# Mutating a minibinder against a GIY-YIG nuclease family protein

The target was a GIY-YIG nuclease family protein from Robiginitomaculaceae.

Target sequence: MTVLTFWTYIITNHKLGALYTGHTDNIGYRMEQHIHGEFEGFSQKYGLKHLVWFEPFGSRHEAFVRERQIKNWNRQWKLNLIEAFNPLWLDLHRVPYWPLPDPEAFPKQYDACLKHRVDPALRRDERRFRR

Starting binder: MSERERAAAEVAREMLEILREAGAEGRYIPSGRDNELQFDPVYEGRRYRLVVVFRMRDGKIYAFIQSIQELPQ

Predicted structure:
Amino acid sequence: MTVLTFWTYIITNHKLGALYTGHTDNIGYRMEQHIHGEFEGFSQKYGLKHLVWFEPFGSRHEAFVRERQIKNWNRQWKLNLIEAFNPLWLDLHRVPYWPLPDPEAFPKQYDACLKHRVDPALRRDERRFRR
Amino acid sequence: MSERERAAAEVAREMLEILREAGAEGRYIPSGRDNELQFDPVYEGRRYRLVVVFRMRDGKIYAFIQSIQELPQ
């Protein structure tokens, strides 16, 4: 069983606020960096401290590729991704204890986190279904 | 109060605070299922069902959102 150690994530300052996408091997530590303004740049400038979406991966490369994909999306596609996963725009860092389910303890919930991926290329399947 | 019930109460208290801060008023709904917490937040005039699951493992509590689904009006 592979222990997942990499994440792609989106943070914001408020609902429908400015969005920042990143990746990390330690989401808890990375969020502490954002909260304390330790990560210079856009996210620090706009006070982006609320984790509103994340996706786990088994390698840094996968998380990096996903980050670049999302950064190339228009804003509405990023909003759709967030709202499919987190329609209340909750600060997922505040959910007690861990933002990502332990795959051994919560395998169904771990798989559910993977199912909330929304990709612009996959949206053509939705259009075909609606036809 | 059992250790499980204490853990559930702690997770519920934290989740209610998170909901309140997000502007999503709601209350804990007893589900009758072990290790599952349900809430019925109202957010921007819409009703939702929020389900949180938790486990106690090696002296730690692991909690996460299983689902957030908009309810019919």
């Amino acid at each position: 069983m592979t222990v997942l150690t990499f994440w792609t994530y989106i943070i914001t300052n408020h609902k429908l606020g400015a969005l920042y996408t990143g990746h990390t091997d330690n989401i808890g530590y990375r969020m502490e960096q954002h909260i304390h303004g330790e990560f210079e740049g856009f996210s620090q400038k706009y006070g982006l401290k609320h984790l509103v979406w994340f996706e786990p991966f088994g390698s840094r490369h996968e998380a990096f590729v996903r980050e670049r994909q999302i950064k190339n999306w228009n804003r509405q596609w990023k909003l759709n991704l967030i709202e499919a996963f987190n329609p209340l725009w909750l600060d997922l860092h505040r959910v007690p204890y861990w933002p990502l389910p332990d795959p051994e303890a919560f395998p169904k919930q771990y798989d559910a986190c993977l199912k909330h991926r929304v990709d612009p290329a996959l949206r053509r399947d939705e259009r075909r279904f609606r036809r | 109060m059992s250790e499980r019930e204490r853990a559930a109460a702690e997770v519920a208290r934290e989740m209610l605070e998170i909901l309140r801060e997000a502007g999503a008023e709601g209350r804990y709904i007893p589900s009758g299922r072990d290790n599952e917490l349900q809430f019925d937040p109202v957010y921007e005039g819409r009703r939702y069902r929020l389900v949180v699951v938790f486990r106690m493992r090696d002296g730690k509590i692991y909690a996460f959102i299983q689902s957030i689904q908009e309810l019919p009006q």

All structures and effects on binding described here were computed, and none was measured.

## The strands and first helix

The first design combined Arg55→Tyr and Ile68→Glu, and was predicted to be very harmful relative to the starting binder, which remained the incumbent. Arg55, on strand 3, had no steady target contact, whereas Ile68, on strand 4, packed against target Pro87 and Leu88. The mutant could not be placed reliably. Pressing a carboxylate against those nonpolar side chains was the more obvious liability.

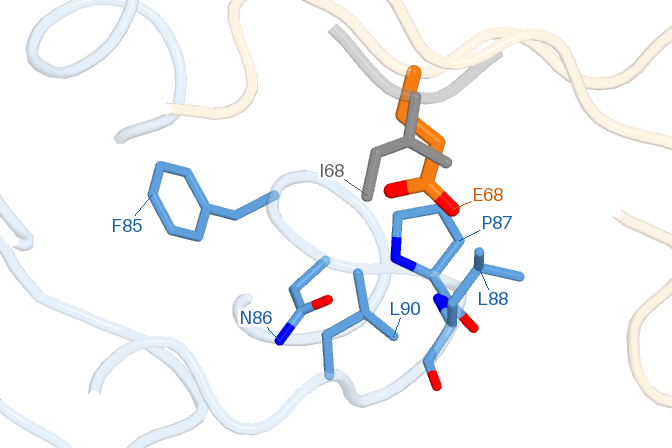
Ile68→Glu on the incumbent's pose near target Pro87 and Leu88, with the old side chain gray, the new one orange and the target blue. Only one of the repeated predictions is pictured each time, with dashes for its possible hydrogen bonds; the description keeps to bonds found in a majority of the models.

Ile18→Gln with Ala63→Leu had a strongly negative predicted effect. Ile18, on helix 1, had rested against target Arg94 and Val95, while Ala63, on strand 4, just grazed target Val95 and Pro96. No dependable pose emerged. Glutamine may have been too polar for the first site, or leucine too bulky for the second.

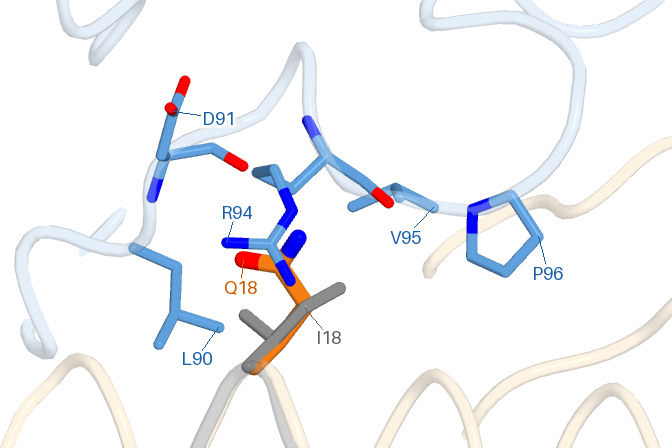
Ile18→Gln on the incumbent's pose, near target Leu90, Arg94 and Val95.

Glu14→Tyr, Leu19→Gln and Glu44→Gln together were predicted to be very harmful. On helix 1, Glu14 had no lasting contact and Leu19 brushed target Leu88 and Leu90; in a loop, Glu44 formed a salt bridge with target Lys15. The new arrangement was uncertain, but the glutamines removed both a nonpolar side chain and the charge needed for that bridge.

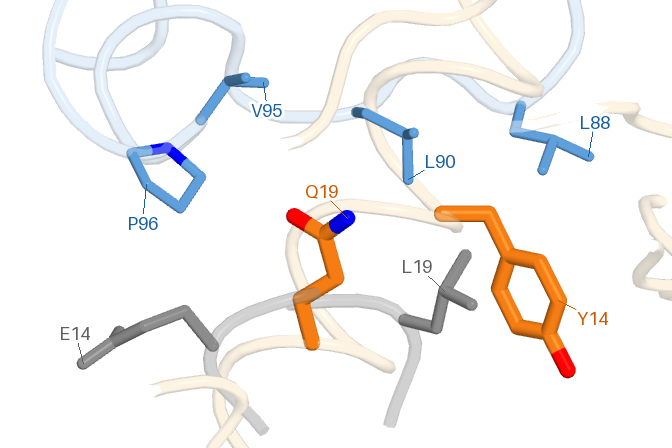
Glu14→Tyr and Leu19→Gln on the incumbent's pose, near target Leu88, Leu90 and Pro96.

## Helix 1 and the target's Leu88–Pro96 stretch

Glu21→Asp with Pro41→Ala was predicted to be helpful, and this design became the incumbent. On helix 1, the shorter aspartate kept the salt bridge to target Arg94 and also packed against it. On strand 2, alanine only skimmed target Leu88, where proline had packed. The gain could have come from a snugger ion pair or from relieving the strand of a proline, which fits poorly in many sheet positions.

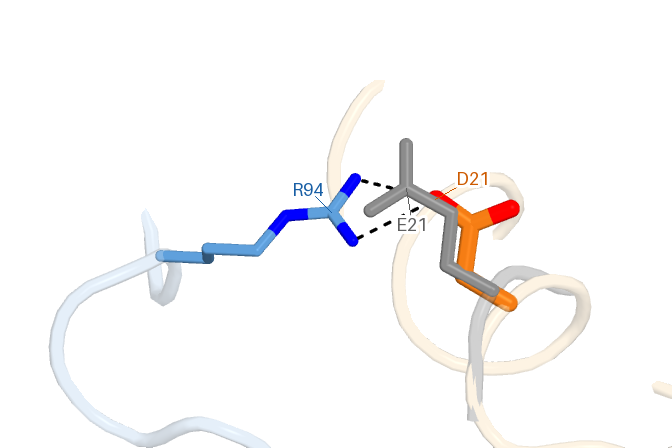
Glu21→Asp beside target Arg94.

For Glu17→Asp, Ala24→His and Ile61→Gln, the predicted effect was strongly negative. Helix position 17 stayed in marginal contact with target Arg94. In a loop, His24 packed on target Leu88 and hydrogen-bonded to its backbone, where alanine had scarcely reached, but on strand 4 Gln61 lost isoleucine's packing on target Tyr97.

The binder shifted, gaining a salt bridge from Arg57 to target Asp111 and packing from Ile65 and Ile68 on target Trp98 and Leu88, respectively. However, binder Tyr43 and Glu44 lost their polar bonds to target Lys15, and Tyr43 left target Leu88. The new contacts apparently did not repay those losses.

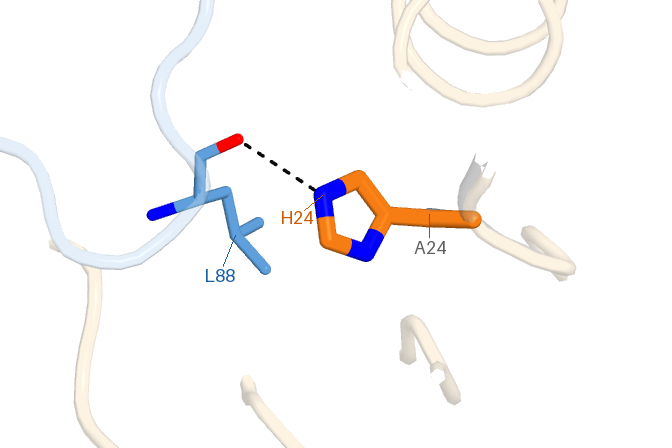
Ala24→His beside target Leu88, with the earlier binder laid onto the new pose.

Glu14→Ile and Glu70→Arg had a positive predicted effect, and both were carried forward. In the incumbent, Glu14 had come to pack on target Pro96, and isoleucine kept that contact with a side chain that plausibly suited the nonpolar ring better. Position 70, on strand 4, had no steady contact before or after, so the contacts could not explain any contribution it made.

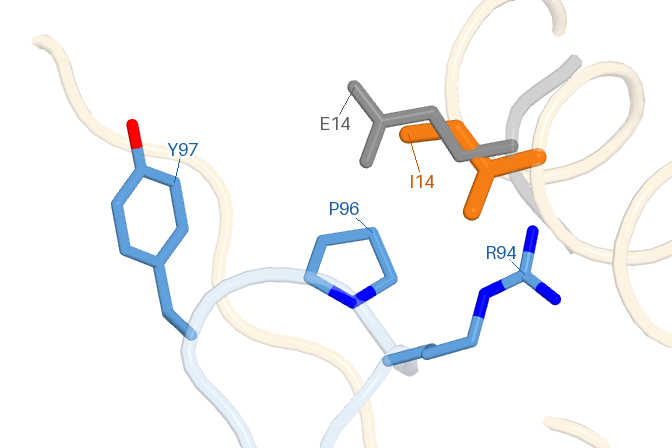
Glu14→Ile near target Arg94, Pro96 and Tyr97.

Asp21→Tyr with Ala41→Ser was predicted to be very harmful, and the complex could not be modelled with confidence. Tyrosine could not preserve aspartate's salt bridge to target Arg94, while serine added a hydroxyl where alanine had lightly touched target Leu88. The lost charge seemed the likelier cause.

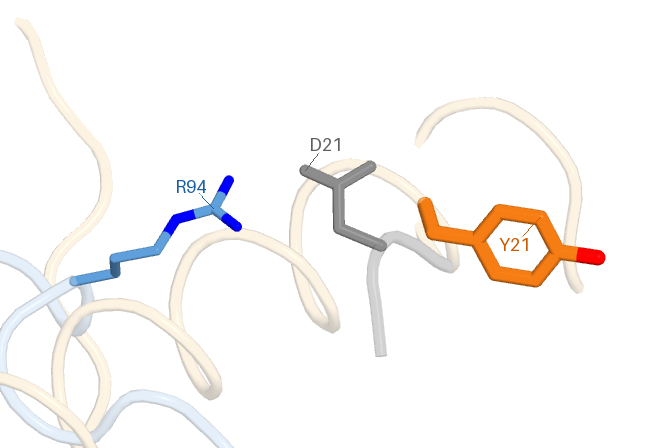
Asp21→Tyr on the incumbent's pose, beside target Arg94.

A large negative effect was predicted for Ile18→Val, Ala22→Pro and Tyr43→Arg, with no trustworthy pose. Ile18 had packed on target Leu90, Arg94 and Val95, and Ala22 had grazed target Leu88 and Leu90. Tyr43, on strand 2, had hydrogen-bonded to target Lys15 and leaned on Leu88. Each mutation carried a risk: valine offered less surface, proline could disrupt helix 1, and arginine brought positive charge toward a lysine.

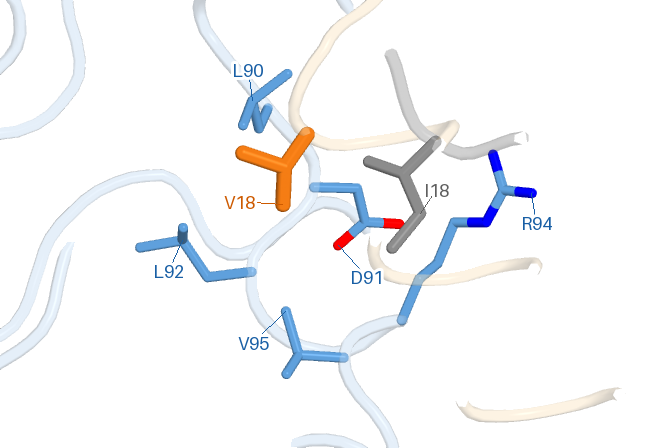
Ile18→Val on the incumbent's pose, near target Leu90, Arg94 and Val95.

Ile18→Glu with Ala24→Val was predicted to be very harmful. Ala24 had only a glancing contact with target Leu88, while Ile18 sat against target Leu90, Arg94 and Val95. Glutamate might in principle have paired with the arginine, but no clear binding mode appeared. The two aliphatic neighbours probably made this a poor site for a charge.

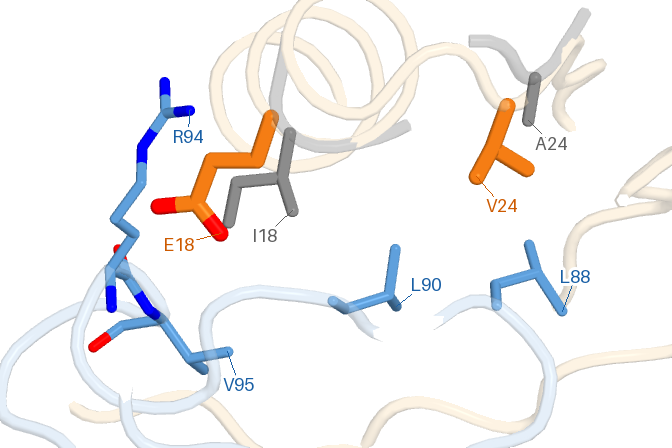
Ile18→Glu and Ala24→Val on the incumbent's pose, near target Leu88, Leu90, Arg94 and Val95.

## The sheet and the contacts around target Pro87 and Lys15

The predicted effect of Ala63→Ser with Ile68→Leu was strongly negative. Ala63 had made a backbone-to-backbone hydrogen bond with target Pro96, and Ser63 still bonded to that residue's backbone. Leu68 extended isoleucine's packing on target Pro87 to Leu88 and Leu90. Elsewhere, binder Met15 gained contact with target Val95, while binder Tyr62 came off target Tyr97. That loss may have mattered, but the contacts did not readily explain so large a setback.

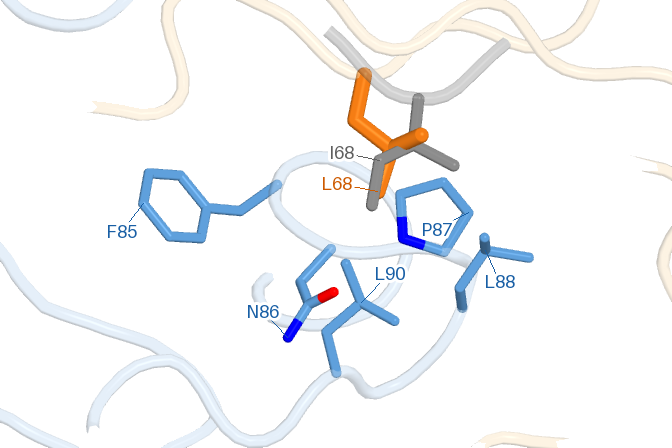
Ile68→Leu near target Pro87, Leu88 and Leu90.

Tyr48→Thr and Lys60→Ile were together predicted to be very harmful. On strand 3, threonine kept tyrosine's contact with target Leu88 but no longer reached Pro87. On strand 4, isoleucine lost lysine's packing on target Tyr97. Binder Tyr43 and Glu44 also lost their bonds to target Lys15, and binder Ala63 its backbone bond to target Pro96. Shortening both side chains seemed to loosen the interface well beyond the mutated sites.

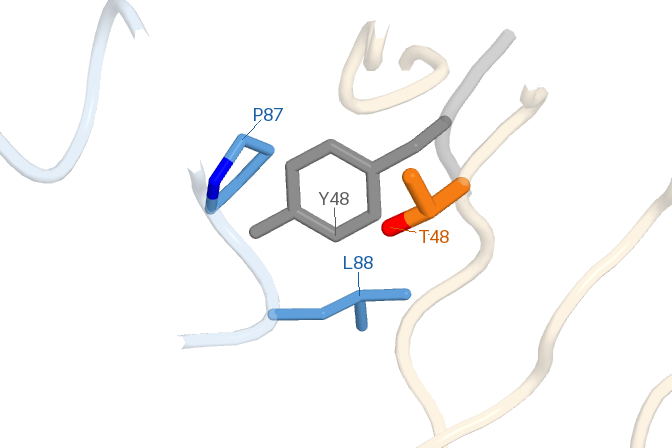
Tyr48→Thr beside target Pro87 and Leu88.

Ala24→Lys with Glu44→Arg had a strongly negative predicted effect and left the binder's placement unresolved. Ala24 had only brushed target Leu88, but Glu44 had been salt-bridged to target Lys15. Reversing that charge presumably turned attraction into repulsion.

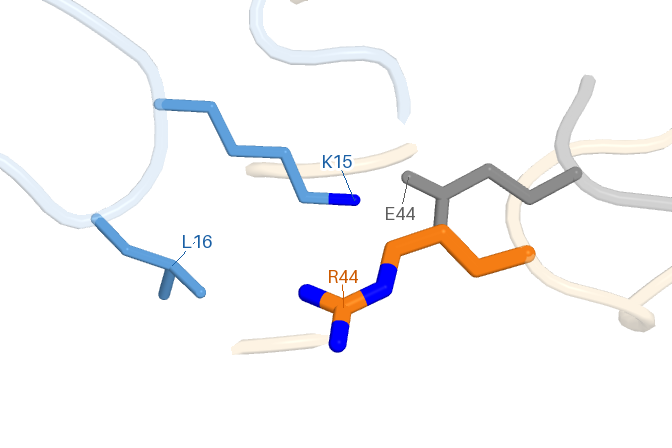
Glu44→Arg on the incumbent's pose, near target Lys15 and Leu16.

Asp21→Gln with Ile68→Met was predicted to be very harmful, again without a reliable pose. Neutral glutamine could not replace aspartate in the salt bridge to target Arg94. Methionine remained nonpolar, but it was more flexible than the isoleucine that had packed on target Pro87 and lacked the β-branching that favors strands. Either difference could have been responsible.

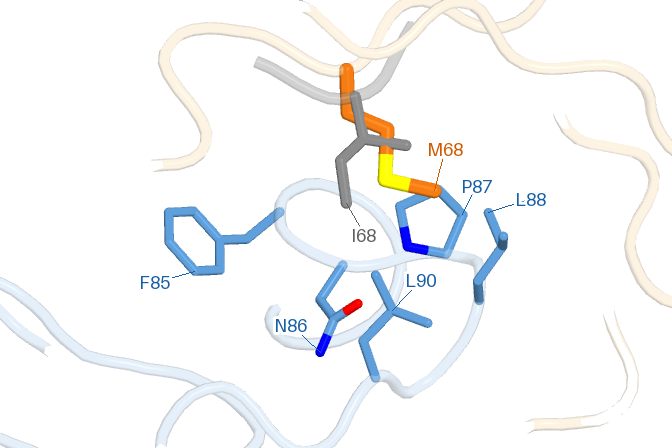
Ile68→Met on the incumbent's pose, near target Pro87, Leu88 and Leu90.

For Glu17→Lys, Leu50→Trp and Ile68→Leu, the predicted effect was large and negative. Glu17 had lain at the fringe of target Arg94, Leu50 on strand 3 had just reached target Leu90, and Ile68 had packed on target Pro87. With no convincing complex to inspect, charge repulsion and crowding by tryptophan were both plausible. Leu68 had also now appeared in two poorly rated designs.

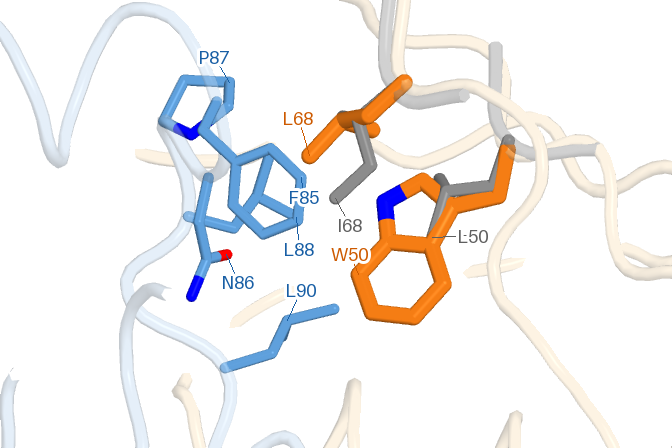
Ile68→Leu and Leu50→Trp on the incumbent's pose, near target Pro87, Leu88 and Leu90.

## Strand 4 and the target surface around Tyr97

Leu19→Asn, Ala22→Ser and Ala63→Ile were predicted to be very harmful, and the binder found no well-defined position. Leu19 had packed on target Leu90, with Ala22 lightly touching Leu88 and Leu90, so both helix mutations put polar groups by a greasy patch. Isoleucine may also have crowded the close approach that let Ala63 bond to the backbone of target Pro96.

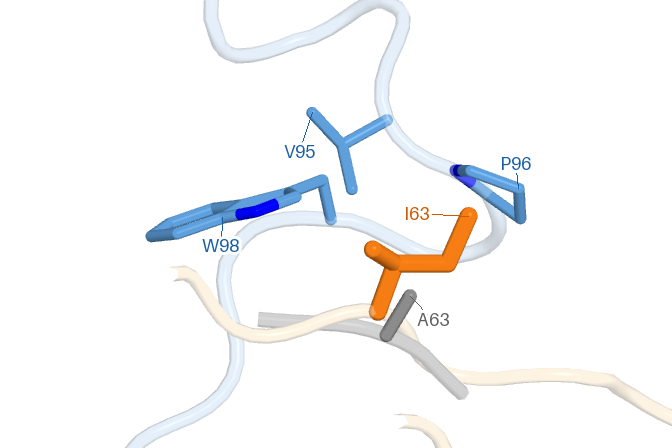
Ala63→Ile on the incumbent's pose, near target Val95, Pro96 and Trp98.

Ala24→Ser, Lys60→Arg and Ile61→Leu had a strongly negative predicted effect. Ala24 had grazed target Leu88, Lys60 had packed on target Tyr97, and Ile61 had skimmed target Pro96 and Tyr97. No credible pose remained, and these modest contacts did not explain why such conservative mutations cost so much.

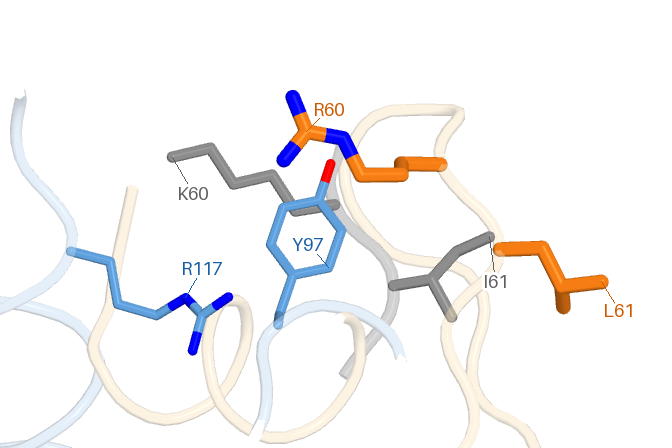
Ile61→Leu and Lys60→Arg on the incumbent's pose, near target Tyr97 and Arg117.

Asp40→Leu, Lys60→Arg and Phe64→His were predicted to be helpful, and this design took over as the incumbent. Position 40, on strand 2, had no steady contact in either form. Arg60 kept the packing on target Tyr97 and also reached Leu114. On strand 4, His64 packed on target Trp98, whereas phenylalanine had lain against target Phe54 and Pro101. Binder Arg57 and Ile65 gained packing on target Pro103 and Trp98, respectively, and binder Tyr62 hydrogen-bonded to target Tyr110.

This broader footprint probably accounted for the gain, though no one mutation could be credited. The result also suggested that Arg60 alone had not spoiled the preceding design.

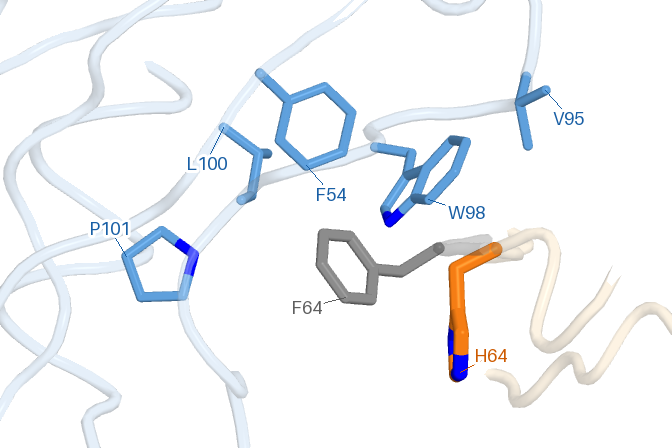
Phe64→His near target Phe54, Trp98 and Pro101.

Arg55→Leu with Ile65→Gln was predicted to be very harmful. In the incumbent, Arg55 formed a salt bridge with target Asp102 and packed on Pro103; leucine did neither. Ile65, on strand 4, had packed on target Val95 and Trp98, whereas glutamine only brushed target Phe54 and Trp98. The binder shifted, bringing its Val11 onto target Pro96 and Tyr97 and its Ile61 onto Tyr97. Meanwhile binder Ile18, Tyr43 and Arg57 lost their packing on target Val95, Lys15 and Pro103, respectively. Removing an ion pair and a hydrophobic anchor together probably unseated it.

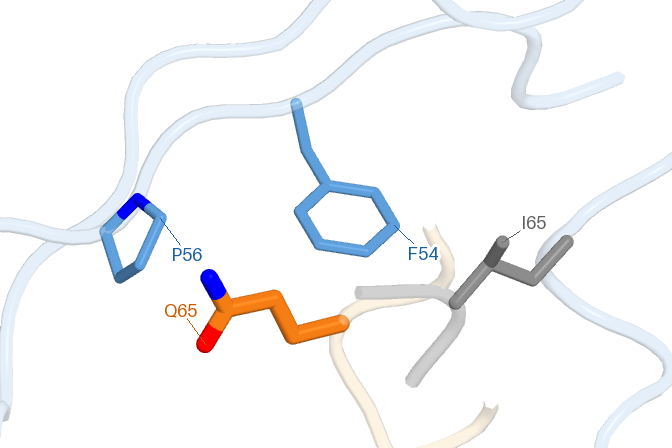
Ile65→Gln near target Phe54 and Pro56, with the earlier binder laid onto the new pose.

## The complex as a whole

The best design carried Glu14→Ile, Glu21→Asp, Asp40→Leu, Pro41→Ala, Lys60→Arg, Phe64→His and Glu70→Arg. It was predicted to be far better than the starting binder, and its interface was modelled with confidence.

Final binder: MSERERAAAEVARIMLEILRDAGAEGRYIPSGRDNELQFLAVYEGRRYRLVVVFRMRDGRIYAHIQSIQRLPQ

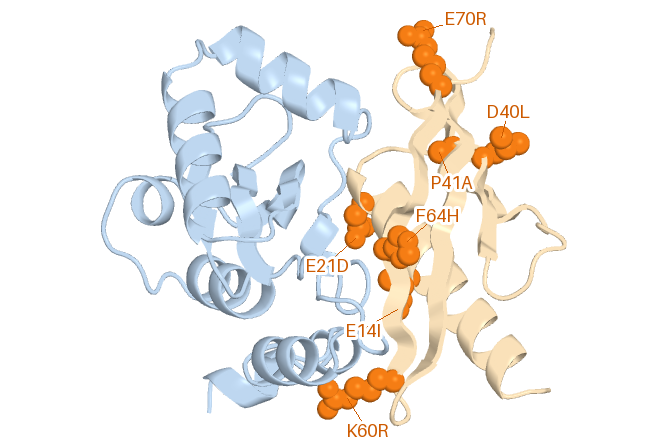
The final complex, with the target pale blue, the binder pale orange and side chains that differ from the start as orange spheres.

## What the target wants from a binder

Mutations always came in groups, so preferences at individual positions were inferences.

The predictions favored nonpolar cover for the target's loop from Pro87 to Trp98. On the binder's helix, Ile14 met target Pro96, Ile18 met Leu90, Arg94 and Val95, and Leu19 met Leu90. From the sheet, Tyr48 covered target Pro87 and Leu88, Ile68 met Pro87, and His64 and Ile65 lay against Trp98. Small Ala63 accompanied a backbone hydrogen bond to target Pro96.

Around that core, they favored complementary charges: binder Asp21 for target Arg94, Glu44 for Lys15, and Arg55 for Asp102. Long or aromatic side chains completed the rim, with binder Tyr43 on target Lys15 and Leu88, Arg57 on Pro103, Arg60 on Tyr97 and Leu114, and Tyr62 on Tyr97 and Tyr110.

The predictions disfavored designs that neutralized or reversed those charges, put polar groups at binder positions 18, 19, 65 or 68, shortened Tyr48, or enlarged Ala24 or Ala63. Even nonpolar substitutes for Ile18 and Ile68 appeared only in much poorer designs, so shape probably mattered alongside hydrophobicity, and keeping both isoleucines was the choice the predictions best supported.